Q: The target is ribosomal protein S20 from an unclassified Microvirus: MRNNIKKTKLNSVNKQKITIFVSQKQKQMIQNNNINHKKLIRAKQLVTQVYKQIIQLQLKGLPTNNTLLTKLNNALRLETHYQKYSLIPKY

The starting antibody Fv, with heavy (HC) and light (LC) chains each numbered sequentially, is: VH: EVQLVESGGGLVQPGGSLRLSCAASGYTSSEGRMNWVRQAPGKGLEWMGWIPLGGGTAIYADSVKGRFTFSLDTSKSTAYLQMNSLRAEDTAVYYCARLGKHPVLAYWGQGTLVTVSS VL: DIQMTQSPSSLSASVGDRVTITCKASQNIRFFLAWYQQKPGKAPKALIYSASNLHSGVPYRFSGSGSGTDFTLTISSLQPEDFATYYCQQNLTDLLTFGQGTKVEIK

A: Every structure and binding effect here is computed rather than measured.

Q: HC Pro103 rests on target Ile55, and LC Ser50 hydrogen-bonds to target Tyr51. Do HC Pro103→Glu and LC Ser50→Trp weaken or strengthen binding?

A: They greatly weaken predicted binding, leaving no reliable pose. Charge beside isoleucine or bulk beside tyrosine could be responsible.

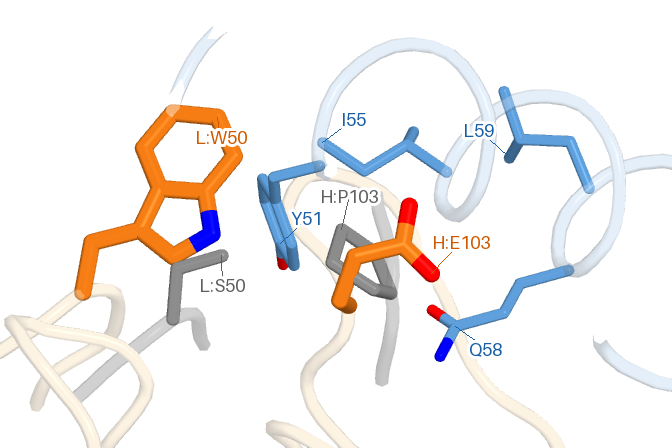
HC Pro103→Glu and LC Ser50→Trp near target Tyr51 and Ile55, with old side chains gray, new ones orange and target residues blue. Each close-up shows one of several predicted models, with close polar atoms joined by dashes; a bond that most other predictions lack is treated as absent in the text.

Q: HC Pro52 grazes target Gly61, and LC Phe32 lies against target Tyr51, Ile54 and Ile55. How does HC Pro52→Asp with LC Phe32→Glu and LC Ser50→Asp compare with the baseline?

A: It is predicted to bind far more weakly, with no dependable placement. Burying acids against that hydrophobic patch is probably costly.

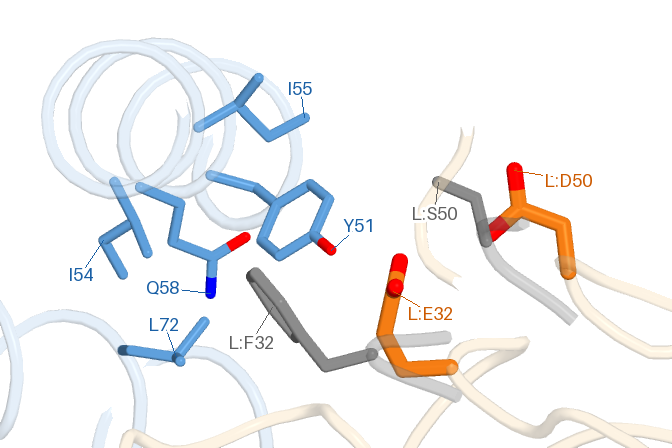
LC Phe32→Glu and LC Ser50→Asp near target Tyr51, Ile54 and Ile55.

Q: HC Arg33 contacts target Gln58 and Gly61 and hydrogen-bonds to the target's Leu62 backbone. Do HC Arg33→His and LC Phe32→Ile raise, lower or preserve binding?

A: They lower predicted binding, and the pose becomes uncertain. Histidine may lack arginine's reach, and isoleucine the ring's flat face.

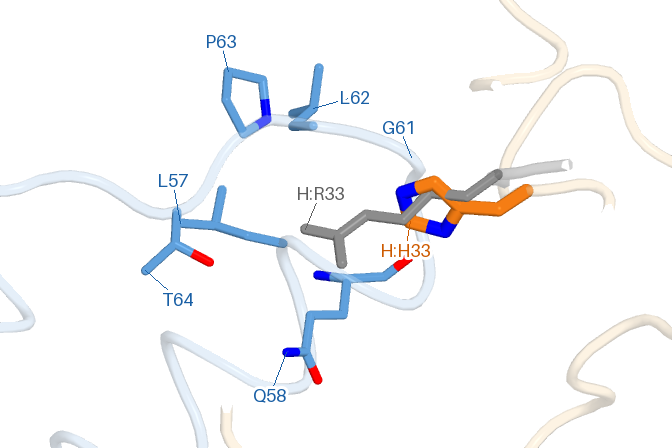
HC Arg33→His near target Gln58, Gly61 and Leu62.

Q: HC Trp50 sits on target Pro63, and LC Asn91's backbone hydrogen-bonds to target Gln58. Would HC Trp50→Ser and LC Asn91→Leu improve the binder?

A: Probably not; it looks unchanged in prediction. Serine loses the contact, while leucine keeps the bond, which needs only backbone. HC Arg33 shifts its bond to target Gly61, and LC Phe31 and Phe32 gain packing that may compensate.

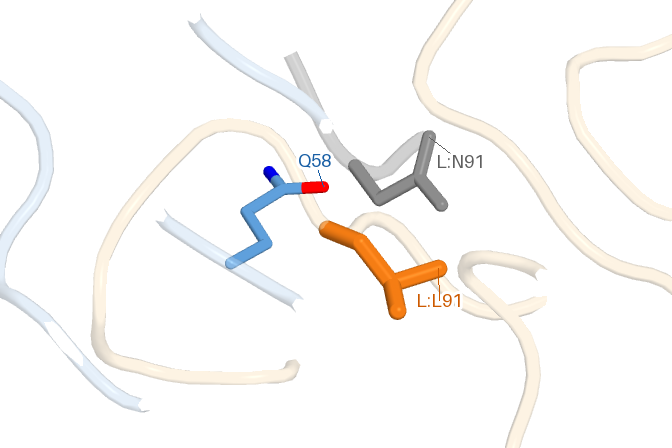
LC Asn91→Leu beside target Gln58.

Q: LC Arg30 touches target Val47 and Leu76 and salt-bridges to target Glu79. LC Asp94 contacts target Pro63 and Thr64, hydrogen-bonding to the latter's backbone and side chain. What do LC Arg30→Tyr and LC Asp94→Asn do?

A: They strengthen predicted binding and enter the baseline. Tyrosine packs against target Leu72, Asn73 and Leu76 and hydrogen-bonds to Asn73. LC Asn94 keeps the packing and backbone bond. A ring may suit this leucine-rich surface better than an exposed salt bridge, though neither swap is isolated.

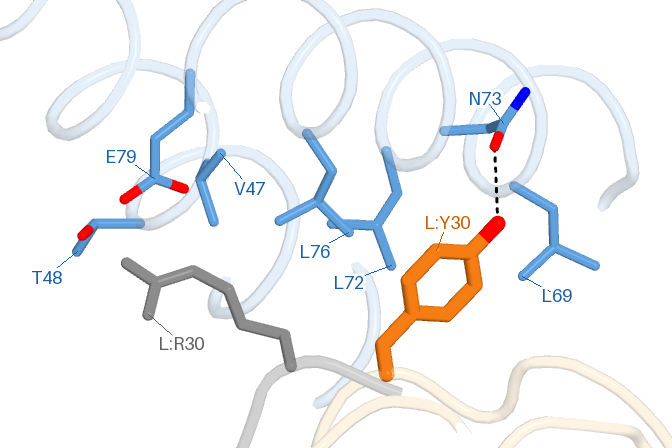
LC Arg30→Tyr among target Leu72, Asn73, Leu76 and Glu79.

Q: How does HC Arg33→Tyr with LC Phe32→Tyr compare, changing the contacts to the target's Gly61 loop and Ile54 patch?

A: Modelled binding is much weaker, without a trustworthy pose. A rigid ring may fit the loop poorly, or the hydroxyl at LC 32 may be buried without a partner.

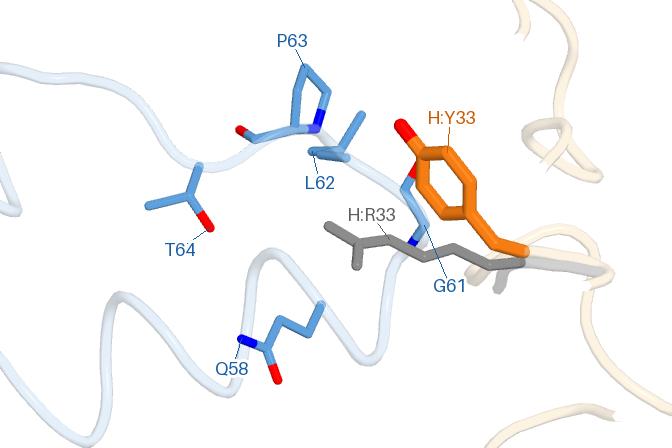
HC Arg33→Tyr, overlaid on the earlier pose, near target Gln58, Gly61 and Leu62.

Q: HC Leu99 packs against target Gln58 and Leu59, and HC Gly100 brushes that leucine. Do HC Leu99→Tyr and HC Gly100→Phe raise, lower or preserve binding?

A: They roughly preserve it in the model, so the baseline stays. Tyrosine takes over leucine's contacts, and phenylalanine finds no lasting partner, so the added bulk apparently buys little.

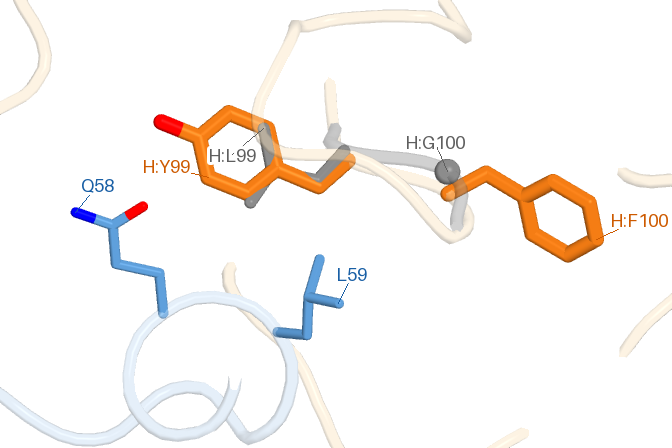
HC Leu99→Tyr and HC Gly100→Phe by target Gln58 and Leu59.

Q: HC Leu53 and Thr57 make no consistent contact, while LC Phe31 leans on target Tyr51. Would HC Leu53→Ile, HC Thr57→Asp and LC Phe31→Leu help?

A: Probably, yes; predicted binding improves, and all three carry forward. LC Leu31 only skims target Tyr51, but LC Tyr30 gains packing on target Val47 and Tyr51, perhaps using the freed room. The HC swaps make no steady contacts that would explain a contribution.

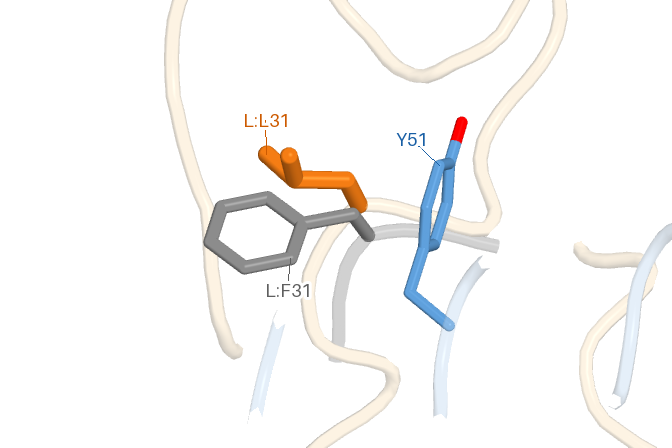
LC Phe31→Leu beside target Tyr51.

Q: HC Gly100 and Lys101 skim target Leu59, and LC Phe32 covers the target's Ile54 patch. Do HC Gly100→Leu, HC Lys101→Leu and LC Phe32→Leu weaken or strengthen binding?

A: They sharply weaken it in prediction, and no convincing pose emerges. Hydrophobicity alone may not suffice at LC 32, although the HC swaps could also be responsible.

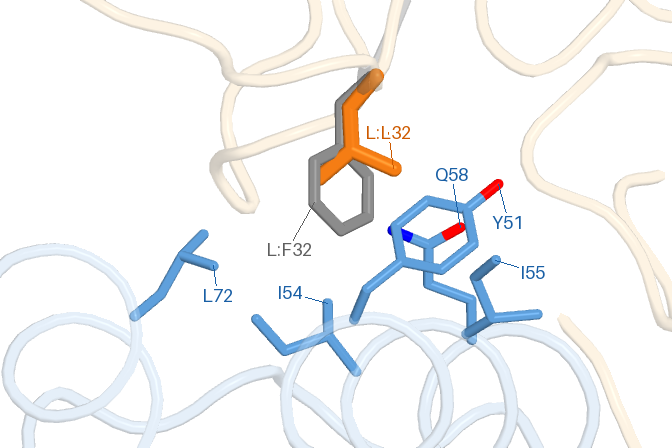
LC Phe32→Leu, overlaid on the earlier pose, near target Tyr51, Ile54 and Ile55.

Q: HC Arg33 and Leu99 both touch target Gln58. How does the variant with HC Arg33→Ser and HC Leu99→Ser bind?

A: Far more weakly than the baseline, by prediction. The serines merely graze target Gly61 and Leu59, and LC Asn94 loses target Thr64. HC Trp50 gains loop contacts, but serine seems too short to replace what is removed.

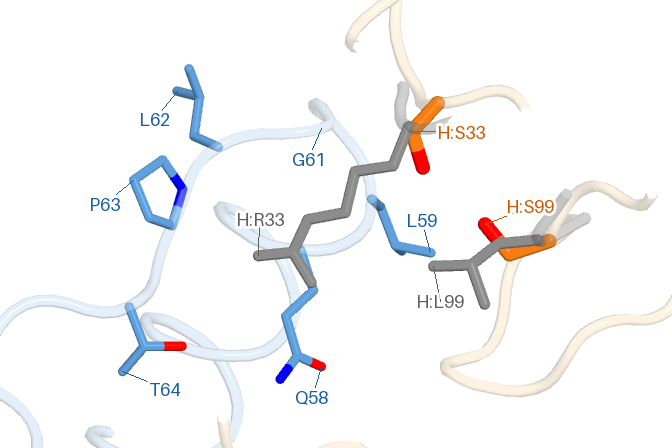
HC Arg33→Ser and HC Leu99→Ser near target Gln58, Leu59 and Gly61.

Q: HC Leu99 meets target Gln58 and Leu59, while LC Leu96 has no steady partner. What is the effect of HC Leu99→Phe with LC Leu96→Tyr?

A: Predicted binding rises, and both join the baseline. Phenylalanine packs on target Gln58, and HC Gly32 gains a backbone hydrogen bond to target Leu59. LC Tyr96 makes no stable contact. The rings may help seat the binder's loops, but their shares are unclear.

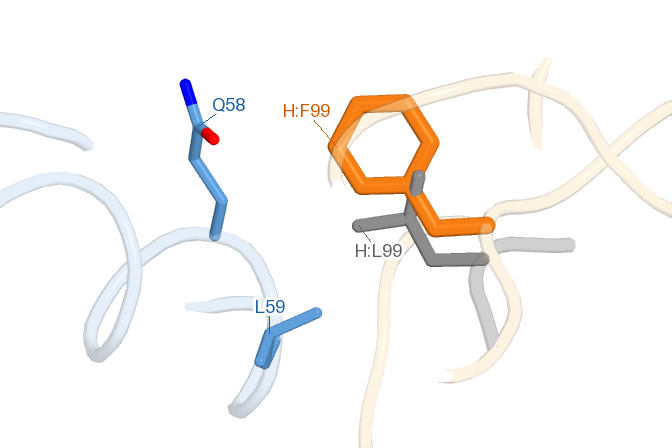
HC Leu99→Phe by target Gln58 and Leu59.

Q: Would HC Arg33→Leu and HC Gly100→Phe help, replacing the bond donor to target Leu62 and the glycine near target Leu59?

A: Probably not; it looks far worse in prediction. The pose shifts, leucine makes only glancing contacts, and phenylalanine none that last. Contacts with target Lys60 and between HC Trp50 and target Pro63 are lost, despite new packing along the helices. HC Phe100 is tolerated in an earlier variant, so suspicion falls on leucine, whose side chain cannot hydrogen-bond.

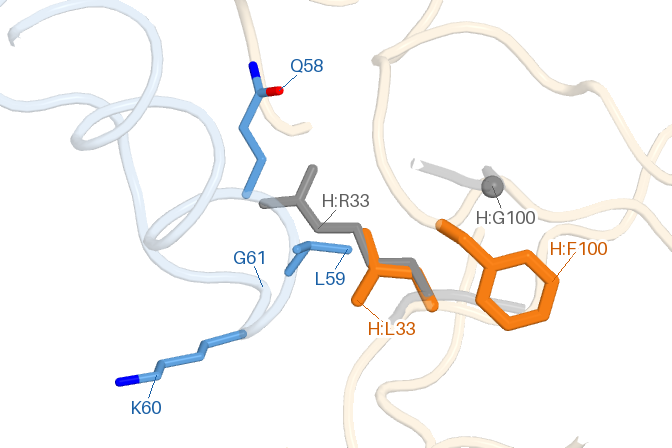
HC Arg33→Leu and HC Gly100→Phe near target Gln58, Leu59 and Gly61, with the old binder overlaid on the new pose.

Q: HC Glu31 rests on target Lys60, HC Gly32 bonds backbone-to-backbone with target Leu59 and Lys60, and HC Gly100 grazes that leucine. What do HC Glu31→Gln, HC Gly32→His and HC Gly100→Val do?

A: They greatly weaken modelled binding, leaving the pose unresolved. A side chain at HC 32 may obstruct the close backbone approach.

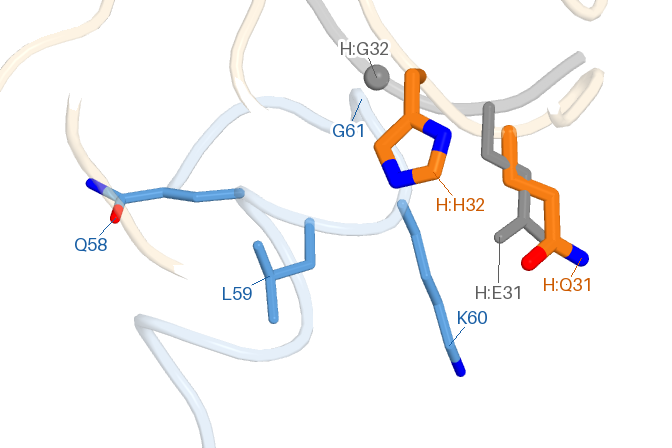
HC Gly32→His and HC Glu31→Gln near target Leu59 and Lys60.

Q: HC His102 lightly touches target Leu59. How does HC His102→Asn compare when paired with HC Glu31→Tyr, beside target Lys60?

A: It is expected to bind much as the baseline does, and is not kept. Asparagine still skims target Leu59. Tyrosine packs on target Leu59 and Lys60, but HC Gly32 loses its backbone bonds, possibly cancelling the gain.

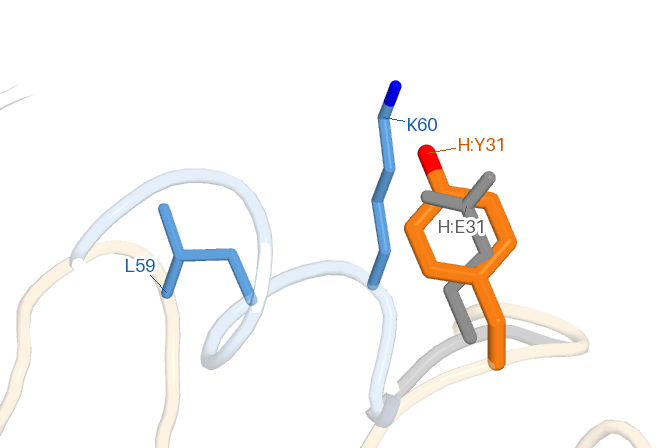
HC Glu31→Tyr against target Leu59 and Lys60.

Q: HC Lys101 brushes target Leu59, and LC Ser50 bonds to target Tyr51. Do HC Lys101→Gln and LC Ser50→Asn raise, lower or preserve binding?

A: They preserve predicted binding, so the baseline stands. Both contacts persist, and HC Phe99 adds target Leu59. A modest, neutral polar side chain seems sufficient at LC 50.

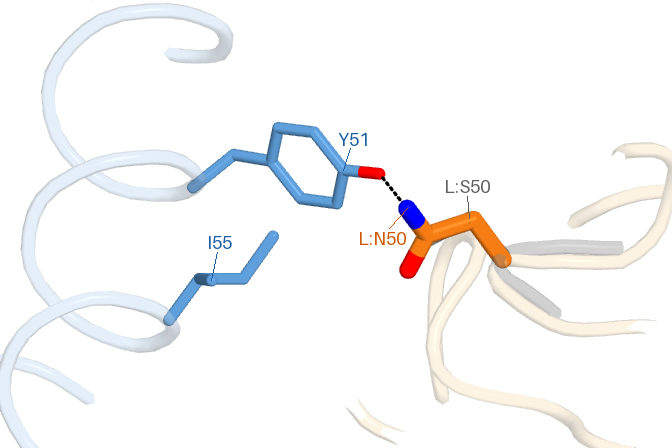
LC Ser50→Asn near target Tyr51 and Ile55.

Q: LC Leu92 packs against target Leu69. Would LC Leu92→Ser help, together with HC Arg33→Gln and HC Gly100→Asn by the target's Gln58–Leu62 stretch?

A: Probably not; the prediction is about level, and the baseline remains. Glutamine hydrogen-bonds to the target's Gln58 backbone and packs on Gly61, suggesting that a long, flexible donor can replace arginine. Serine and asparagine touch only lightly, while contacts such as LC Asn28 on target Leu76 may compensate.

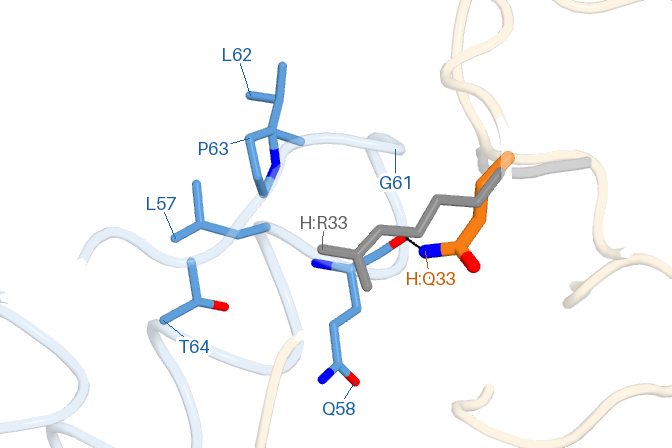
HC Arg33→Gln near target Gln58, Gly61 and Leu62.

Q: Do LC Phe32→Arg and LC Leu92→Trp, at the contacts with target Ile54 and Leu69, weaken or strengthen binding?

A: Computed binding drops steeply, with no credible pose. Charge on the hydrophobic patch or crowding from tryptophan could explain it.

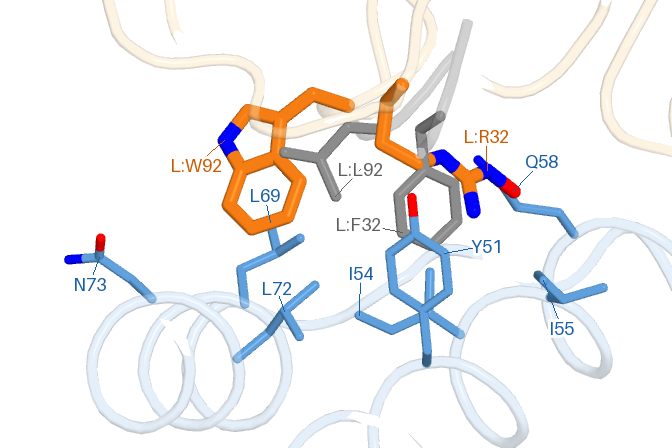
LC Phe32→Arg and LC Leu92→Trp near target Tyr51, Ile54, Ile55 and Leu69.

Q: Which design is best overall?

A: The baseline carrying HC Ile53, Asp57 and Phe99 with LC Tyr30, Leu31, Asn94 and Tyr96. It is predicted to bind far better than the start, with a confidently modelled interface.

Its sequence is: VH: EVQLVESGGGLVQPGGSLRLSCAASGYTSSEGRMNWVRQAPGKGLEWMGWIPIGGGDAIYADSVKGRFTFSLDTSKSTAYLQMNSLRAEDTAVYYCARFGKHPVLAYWGQGTLVTVSS VL: DIQMTQSPSSLSASVGDRVTITCKASQNIYLFLAWYQQKPGKAPKALIYSASNLHSGVPYRFSGSGSGTDFTLTISSLQPEDFATYYCQQNLTNLYTFGQGTKVEIK

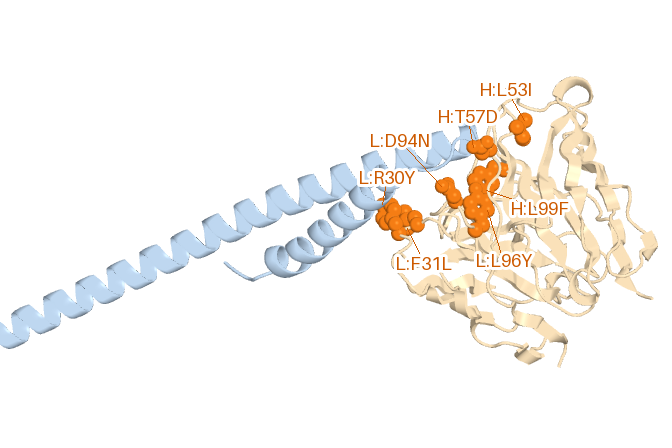
The final complex, with the target pale blue, the binder pale orange and side chains that differ from the start as orange spheres.

Q: What does this target want from a binder?

A: The predictions favor hydrophobic cover on its helices and hydrogen bonds along the connecting loop. LC Phe32 lies on target Tyr51, Ile54 and Ile55, flanked by LC Tyr30 and HC Pro103. Every variant replacing that phenylalanine fares worse, though each includes other swaps.

Around target Gln58 to Thr64, they favor a long, flexible donor at HC 33, glycine at HC 32, a large hydrophobic residue at HC 99 and a backbone-bonding partner such as LC Asn94. LC 50 suits serine or asparagine for bonding to target Tyr51.

They argue against charge on the hydrophobic patch and against small, aliphatic or ring side chains at HC 33. Extra bulk at HC 100 shows no predicted benefit.